The target is a bacterial chitin-binding domain-containing protein.

Target sequence: MTTEKAGTPQRSAPIAPTHGSIASPKSRATFAEEKGLIEGNLHNGIESGKFFPETTGGLTDPYAKDDVKNIAPPADGKIASGERPGAAYLDKTDVDWDKHDVASGASLDFVWSFSARHKYRRFNYFITKADWKAGEPLTRAQFEPQPFATFLNELQPYWGFTDEQMWPAQPTTHTLELPERQGYHVLLGVWEIAETDKAFYQVVDLDFVTI

Starting minibinder sequence: MKFRRRLRRFRRRVRRFKRRGATEEEKKRLKEEIRKALREYIREVEEAGIPSKDAMPLVNEYLAAIEAIRNI

Co-folded model of the target and the binder:
């Protein structure tokens, strides 16, 4: 319904549909929400265009050509917030973020919790480059260009299958082999929806201990 | 061994925080103490030439202690 307010009444209350987040290790958005630093329940609603790291909309999924074309993924410097106005705090470069202490190269479970499920196409996991700069904006150039882990739903086309066939499990657990890193890094989890033009973005702050 | 003994003391302090509660500042301080001890252990392992695979069990126990504070 409404808005930002271009003269059409905004649906006065809709909090952006909340769909899901990384509950463990707790995401940056979840920590920030618990502290009142972003709008309530928005940790599940960091929604933006799919096919990150692409920069443009209107793209067809190369794997599932009949899936809905994307809108633009979030711009550089706005990846953590998914360009959601109420989540802009997540993009700041001068916050001492709560970090999870992890061993370099560890196997670690990442658990998604969903408030509403959609037919998923894939979950992608990216991590910042070894030489990224924490005090600078979180840009595509700060991340490795390819995900280090992908969980693909092979069912296509999305309309040929039921919700139960294509919804992610509640909760969804992915066991990841973390890359070898030292010091502070950002992991980005992206849940791409088959039946919409959107994905959900979750950054997790990690402090890799040197062994 | 001194690092396993230090971990037992840390774990006792974590259990106390769970029972009586702890402020955010107290939790932050204890996490930093455990991190410092873990860095000391890693340094001594490296200096002694101990393979990483042999040191990892105690490293993982230290990391688990830090994470447990986050759940208080």
């Amino acid at each position: 319904m409404t808005t930002e307010k271009a003269g059409t009444p905004q649906r006065s209350a809709p909090i952006a549909p909340t769909h899901g987040s990384i509950a463990s290790p707790k995401s940056r958005a979840t920590f920030a929400e618990e502290k009142g630093l972003i709008e309530g329940n928005l940790h599940n609603g960091i929604e933006s265009g799919k096919f990150f790291p692409e920069t443009t909309g209107g793209l067809t999924d190369p794997y599932a050509k009949d899936d809905v074309k994307n809108i633009a993924p979030p711009a550089d410097g706005k990846i953590a917030s998914g360009e959601r106005p109420g989540a802009a705090y997540l993009d700041k470069t001068d916050v001492d973020w709560d970090k999870h202490d992890v061993a370099s190269g560890a196997s670690l479970d990442f658990v998604w919790s969903f408030s509403a499920r959609h037919k998923y196409r894939r979950f992608n996991y990216f991590i910042t480059k070894a030489d990224w700069k924490a005090g600078e904006p979180l840009t595509r150039a700060q991340f490795e260009p390819q995900p280090f882990a992908t969980f693909l739903n092979e069912l296509q086309p999305y309309w040929g299958f039921t919700d139960e066939q294509m919804w992610p499990a509640q909760p969804t657990t992915h066991t990841l082999e973390l890359p070898e890193r030292q010091g502070y890094h950002v992991l980005l989890g992206v849940w791409e929806i088959a039946e919409t033009d959107k994905a959900f973005y979750q950054v997790v702050d990690l402090d890799f201990v040197t062994i | 061994m001194k690092f396993r003994r230090r971990l037992r003391r840390f774990r006792r302090r974590v259990r106390r925080f769970k029972r009586r509660g702890a402020t955010e500042e107290e939790k932050k301080r204890l996490k930093e103490e455990i991190r410092k001890a873990l860095r000391e252990y890693i340094r001594e392992v490296e200096e002694a030439g101990i393979p990483s695979k042999d040191a990892m069990p105690l490293v993982n126990e230290y990391l688990a202690a830090i994470e447990a504070i986050r759940n208080i």

Every structure and outcome here is a model's prediction, not an experimental measurement.

What effect do the binder mutations L63→R + I66→N + R70→Y have on modelled affinity for the target?

Prediction: Affinity decreases. All three sit in helix 3, where two hydrophobic side chains become polar. Neither this variant nor the start docks reliably, so contacts cannot explain the loss. The start remains the best design so far.

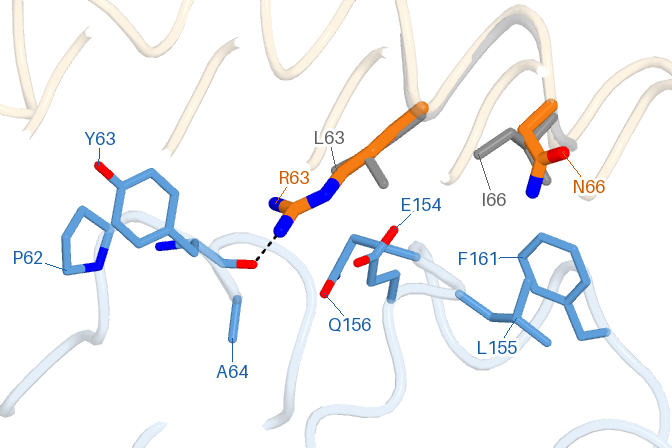
L63→R + I66→N near target Y63, L155 and F161, with the old binder laid onto the new pose, old side chains gray, new ones orange and target residues blue. The close-ups each come from a single predicted structure, whose polar contacts are dashed; a bond that most other predictions lack is treated as absent in the text.

Does I66→L weaken predicted binding?

Prediction: No, binding looks about the same. Leucine matches isoleucine in size and hydrophobicity, which may be why little changes. The binder's placement is still uncertain, and the mutation is not kept.

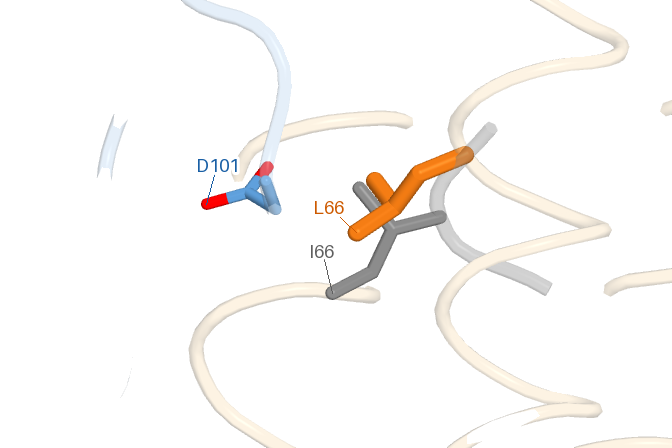
I66→L beside target D101.

Does M56→F weaken or strengthen computed binding?

Prediction: It weakens it. A flexible side chain in helix 3 gives way to a bulky ring, but there are no dependable contacts to show why that hurts. M56 stays.

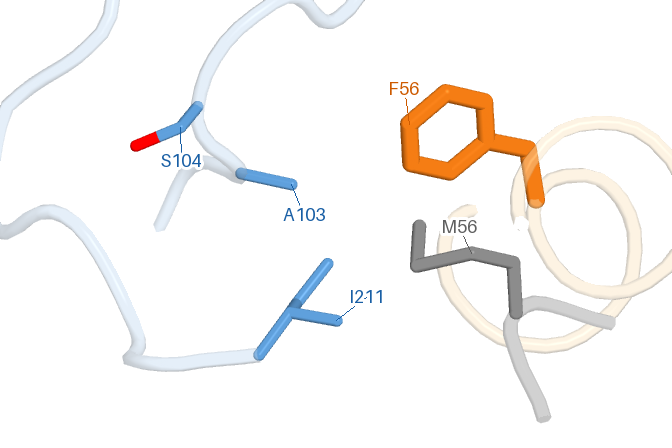
M56→F near target A103, S104 and I211.

Does I66→K + R70→T disrupt the binder's modelled association with the target?

Prediction: Yes, association suffers. Helix 3 gains a positive charge at a hydrophobic position and loses one a turn later. With no settled docking, the cause is unclear, and both mutations are dropped.

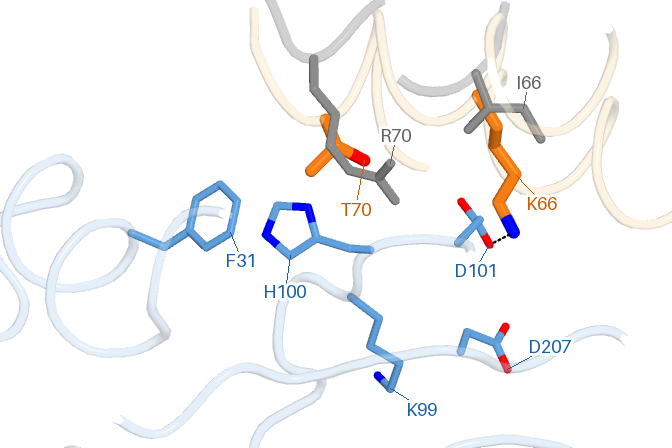
I66→K + R70→T near target F31, H100, D101 and D207.

How does S52→K affect predicted affinity?

Prediction: Affinity increases. The binder now takes up a well-defined position, with K52 in helix 3 resting against I211, the target's last residue. Lysine's long hydrocarbon stem plausibly offers isoleucine a surface that serine cannot. This variant becomes the best design so far.

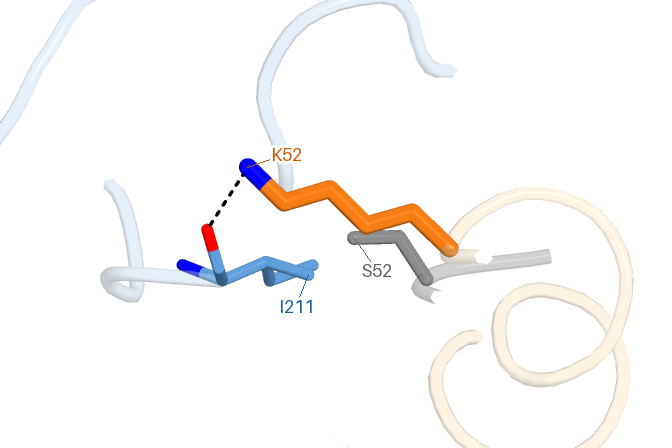
S52→K beside target I211.

Does L63→K + I66→Y + R70→N weaken computed binding?

Prediction: Yes, greatly. In the best design so far, binder L63 lies across the target strand at D101, V102 and A103, and binder I66 meets D101. Binder R70 forms a salt bridge to target D101, leans on H100 and hydrogen-bonds to the K99 backbone. Replacing all three probably dismantles this patch, and the variant, which no longer docks clearly, is discarded.

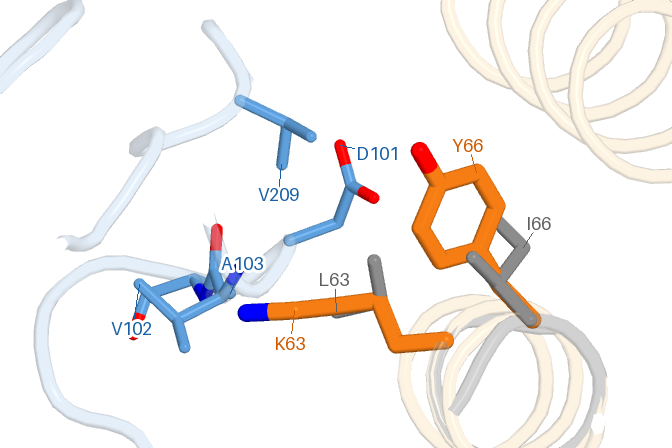
L63→K + I66→Y, laid onto the earlier design's pose, near target D101, V102, A103 and V209.

Does I42→L + K52→L weaken or strengthen modelled binding?

Prediction: It weakens it. Binder I42, in helix 2, and K52 both touch target I211, whereas the two leucines leave the placement uncertain. Hydrophobicity alone seems insufficient here, though either mutation could be responsible. Neither is kept.

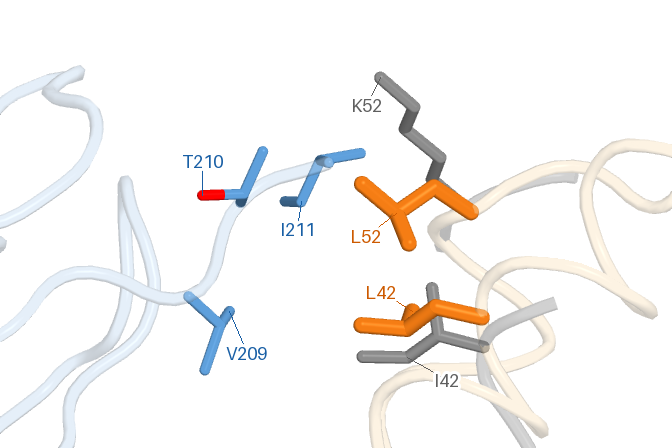
I42→L + K52→L near target V209, T210 and I211.

Does E67→P disrupt the predicted association?

Prediction: Yes, severely. Binder E67 lies against target H100 and hydrogen-bonds to it. Proline's side chain cannot make that bond, and its ring tends to break helices, so it probably distorts helix 3 too. No reliable complex emerges, and E67 stays.

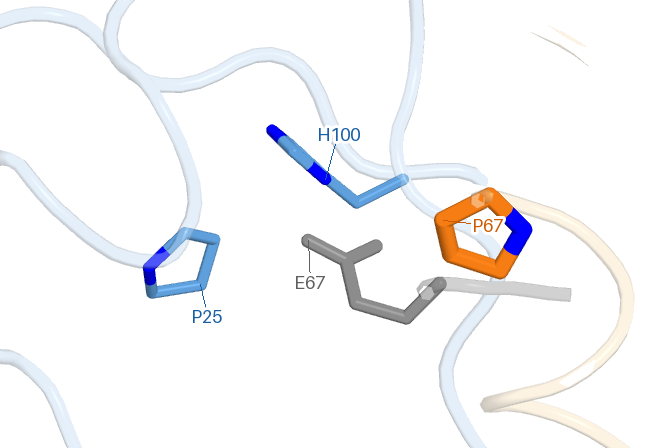
E67→P near target P25 and H100.

What does E46→N + N60→Q + I66→L do to computed affinity?

Prediction: Affinity increases. In helix 2, N46 grazes target I211, where E46 has no lasting contact. In helix 3, the longer Q60 keeps a light touch on target A103 and A106 and also brushes S107, while L66 meets target D101 as isoleucine does. Elsewhere, binder M56 settles against target A103 and binder V59 against target I211. A closer overall fit may explain the gain, but no single mutation can claim it. All three are carried forward.

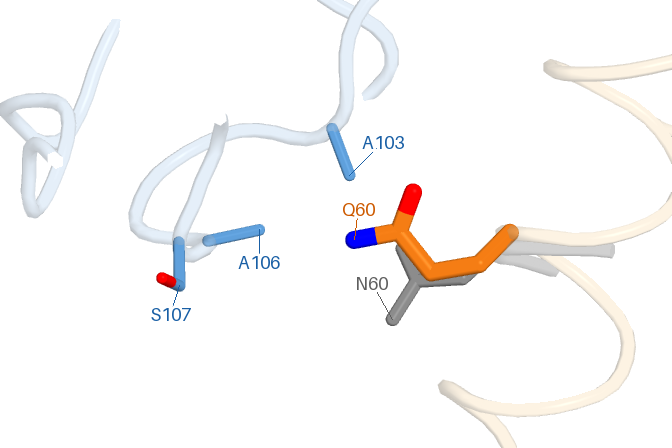
N60→Q near target A103, A106 and S107.

Does I42→N + N46→L weaken modelled binding?

Prediction: Yes, by a wide margin. Binder I42 skims target V209, T210 and I211, and binder N46 only just reaches I211, yet changing both unsettles the whole complex. Polar asparagine may suit this largely hydrophobic patch poorly, although the leucine could contribute. The variant is set aside.

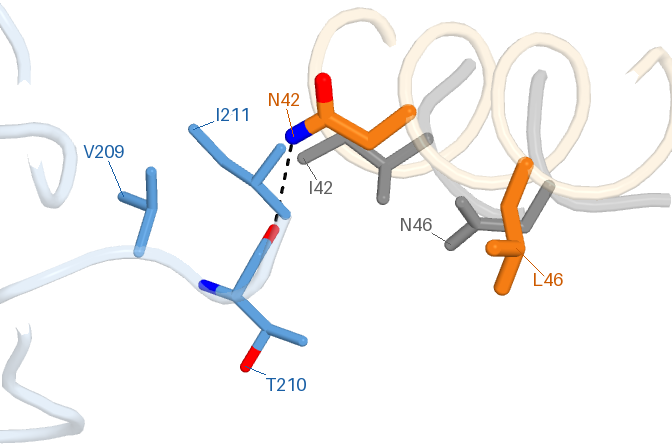
I42→N + N46→L near target V209, T210 and I211.

Does I42→R + L66→K + R70→P weaken or strengthen predicted binding?

Prediction: It weakens it sharply. Charges replace the hydrophobic side chains facing target I211 and D101, and proline cannot reproduce arginine's bonds to target K99 and D101. Any of these might explain why the binder loses its defined position. None is kept.

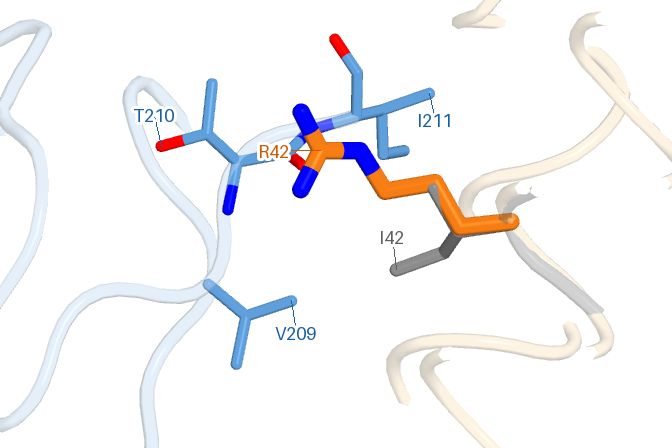
I42→R, laid onto the earlier design's pose, near target V209, T210 and I211.

Does Q60→R + L66→T disrupt the computed association?

Prediction: Yes, badly. Arginine adds bulk and charge where glutamine lightly meets target A103, A106 and S107. Threonine, shorter than leucine and less comfortable in a helix, may not cover target D101. The docking becomes too uncertain to tell these effects apart, and the best design so far stands.

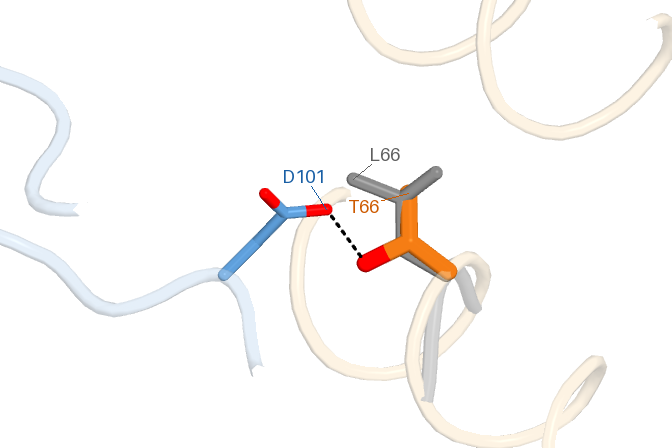
L66→T beside target D101.

What effect does K36→E + R70→T have on modelled affinity?

Prediction: Affinity increases greatly. Binder position 70 gives up its contacts with target K99, H100 and D101, and threonine instead rests on F31 in a target helix. Binder K31 gains a salt bridge to target D101, perhaps compensating, although binder E24 comes close to the like-charged target D98. Position 36, in helix 2, makes no consistent target contact before or after, so any effect it has is probably indirect. Both mutations are kept, and the credit cannot be divided.

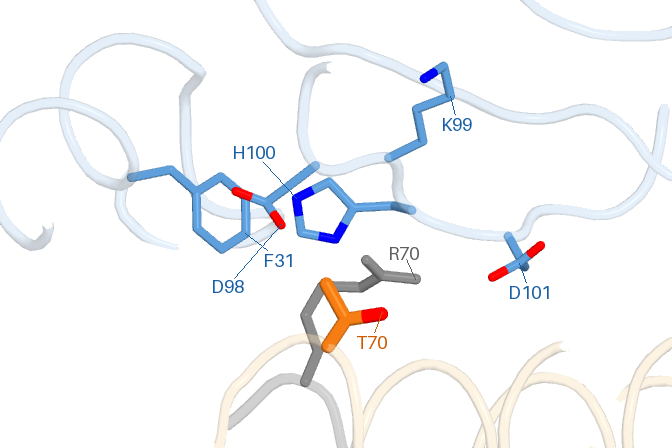
R70→T near target F31, K99, H100 and D101.

Does T70→N weaken predicted binding?

Prediction: No, it strengthens it. Binder N70 keeps the contact with target F31, adds packing against H100, and hydrogen-bonds to H100 and the K99 backbone, while its own backbone bonds to target K26. An amide can both donate and accept hydrogen bonds, which likely suits this polar corner. Binder E24 also comes to lie against target K35, while binder K31 loses its salt bridge to target D101. N70 is carried forward, and its earlier appearance in a losing variant may reflect the accompanying mutations or the different background.

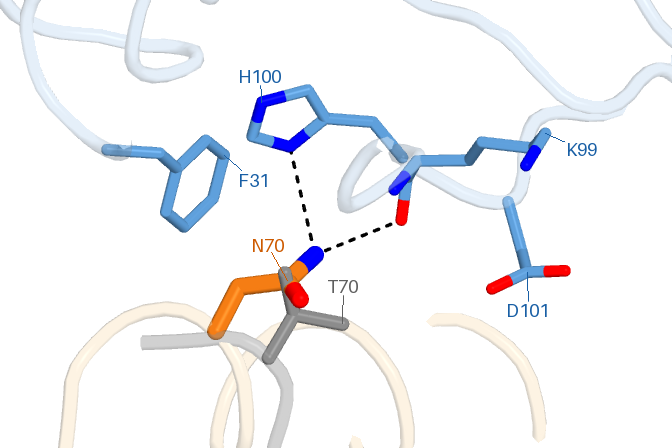
T70→N near target F31, K99, H100 and D101.

Does L66→R weaken or strengthen computed binding?

Prediction: It weakens it greatly. Like leucine, arginine lies against target D101, and it adds a salt bridge there. Binder K31 and R35 gain salt bridges to target D98 and D207, respectively, but K31 loses its hydrogen bond to the target's K99 backbone. These contacts do not readily explain so large a loss; perhaps partly burying a charge costs more than the new pairs repay. L66 stays.

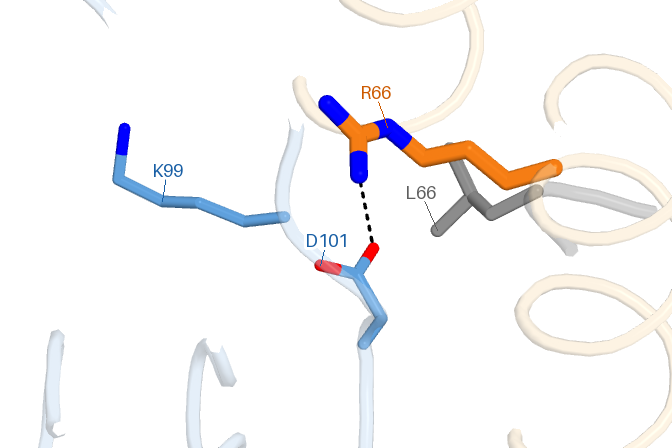
L66→R near target K99 and D101.

Does K28→H + R35→E + L66→K disrupt the modelled association?

Prediction: Yes, severely. In helix 2, binder K28 and R35 form salt bridges with target D96 and D101, respectively. Histidine is mostly neutral, glutamate should repel aspartate, and lysine again puts a charge at position 66. Each could help explain why no clear docking remains, and none is adopted.

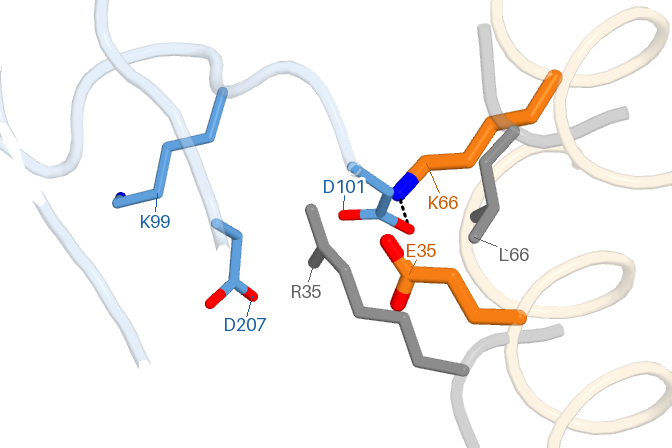
R35→E + L66→K near target K99, D101 and D207.

The best design overall carries K36→E + E46→N + S52→K + N60→Q + I66→L + R70→N and is predicted to bind far better than the start, with a confidently modelled interface.

Final sequence: MKFRRRLRRFRRRVRRFKRRGATEEEKKRLKEEIREALREYIREVNEAGIPKKDAMPLVQEYLAALEAINNI

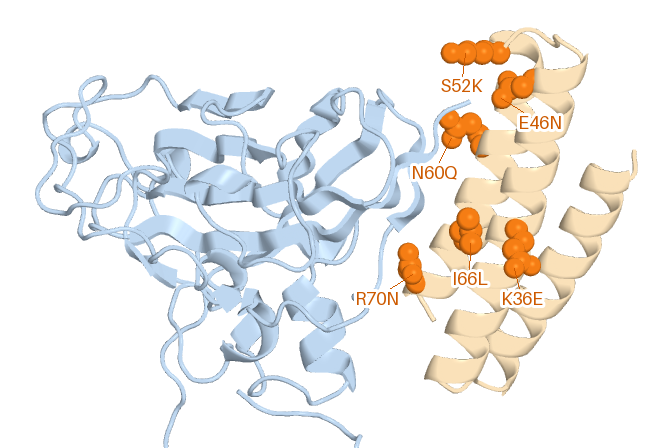
The whole final complex, with the target pale blue, the binder pale orange and side chains that differ from the start as orange spheres.

So what does this target want from a binder? The predictions favor nonpolar packing along its strands and tail: binder L63 across target D101 to A103, L66 against target D101, L38 against target V209, and I42, M56, V59 and the long side chain of K52 around target I211. They favor positive side chains on helix 2, with binder K28 and R35 pairing with target D96 and D101, and binder K31 bonding to the target's K99 backbone, while binder E24 pairs with target K35. Near target H100, they favor the hydrogen-bonding side chains of binder E67 and N70.

They disfavor proline at binder position 67, phenylalanine at 56 and arginine at 66, even with an aspartate within reach. Less certainly, because these mutations come only in combination, they argue against lysine or other polar residues at 66, polar or charged residues at 42, positive charge at 63, and removing the positive charges at 28 and 35.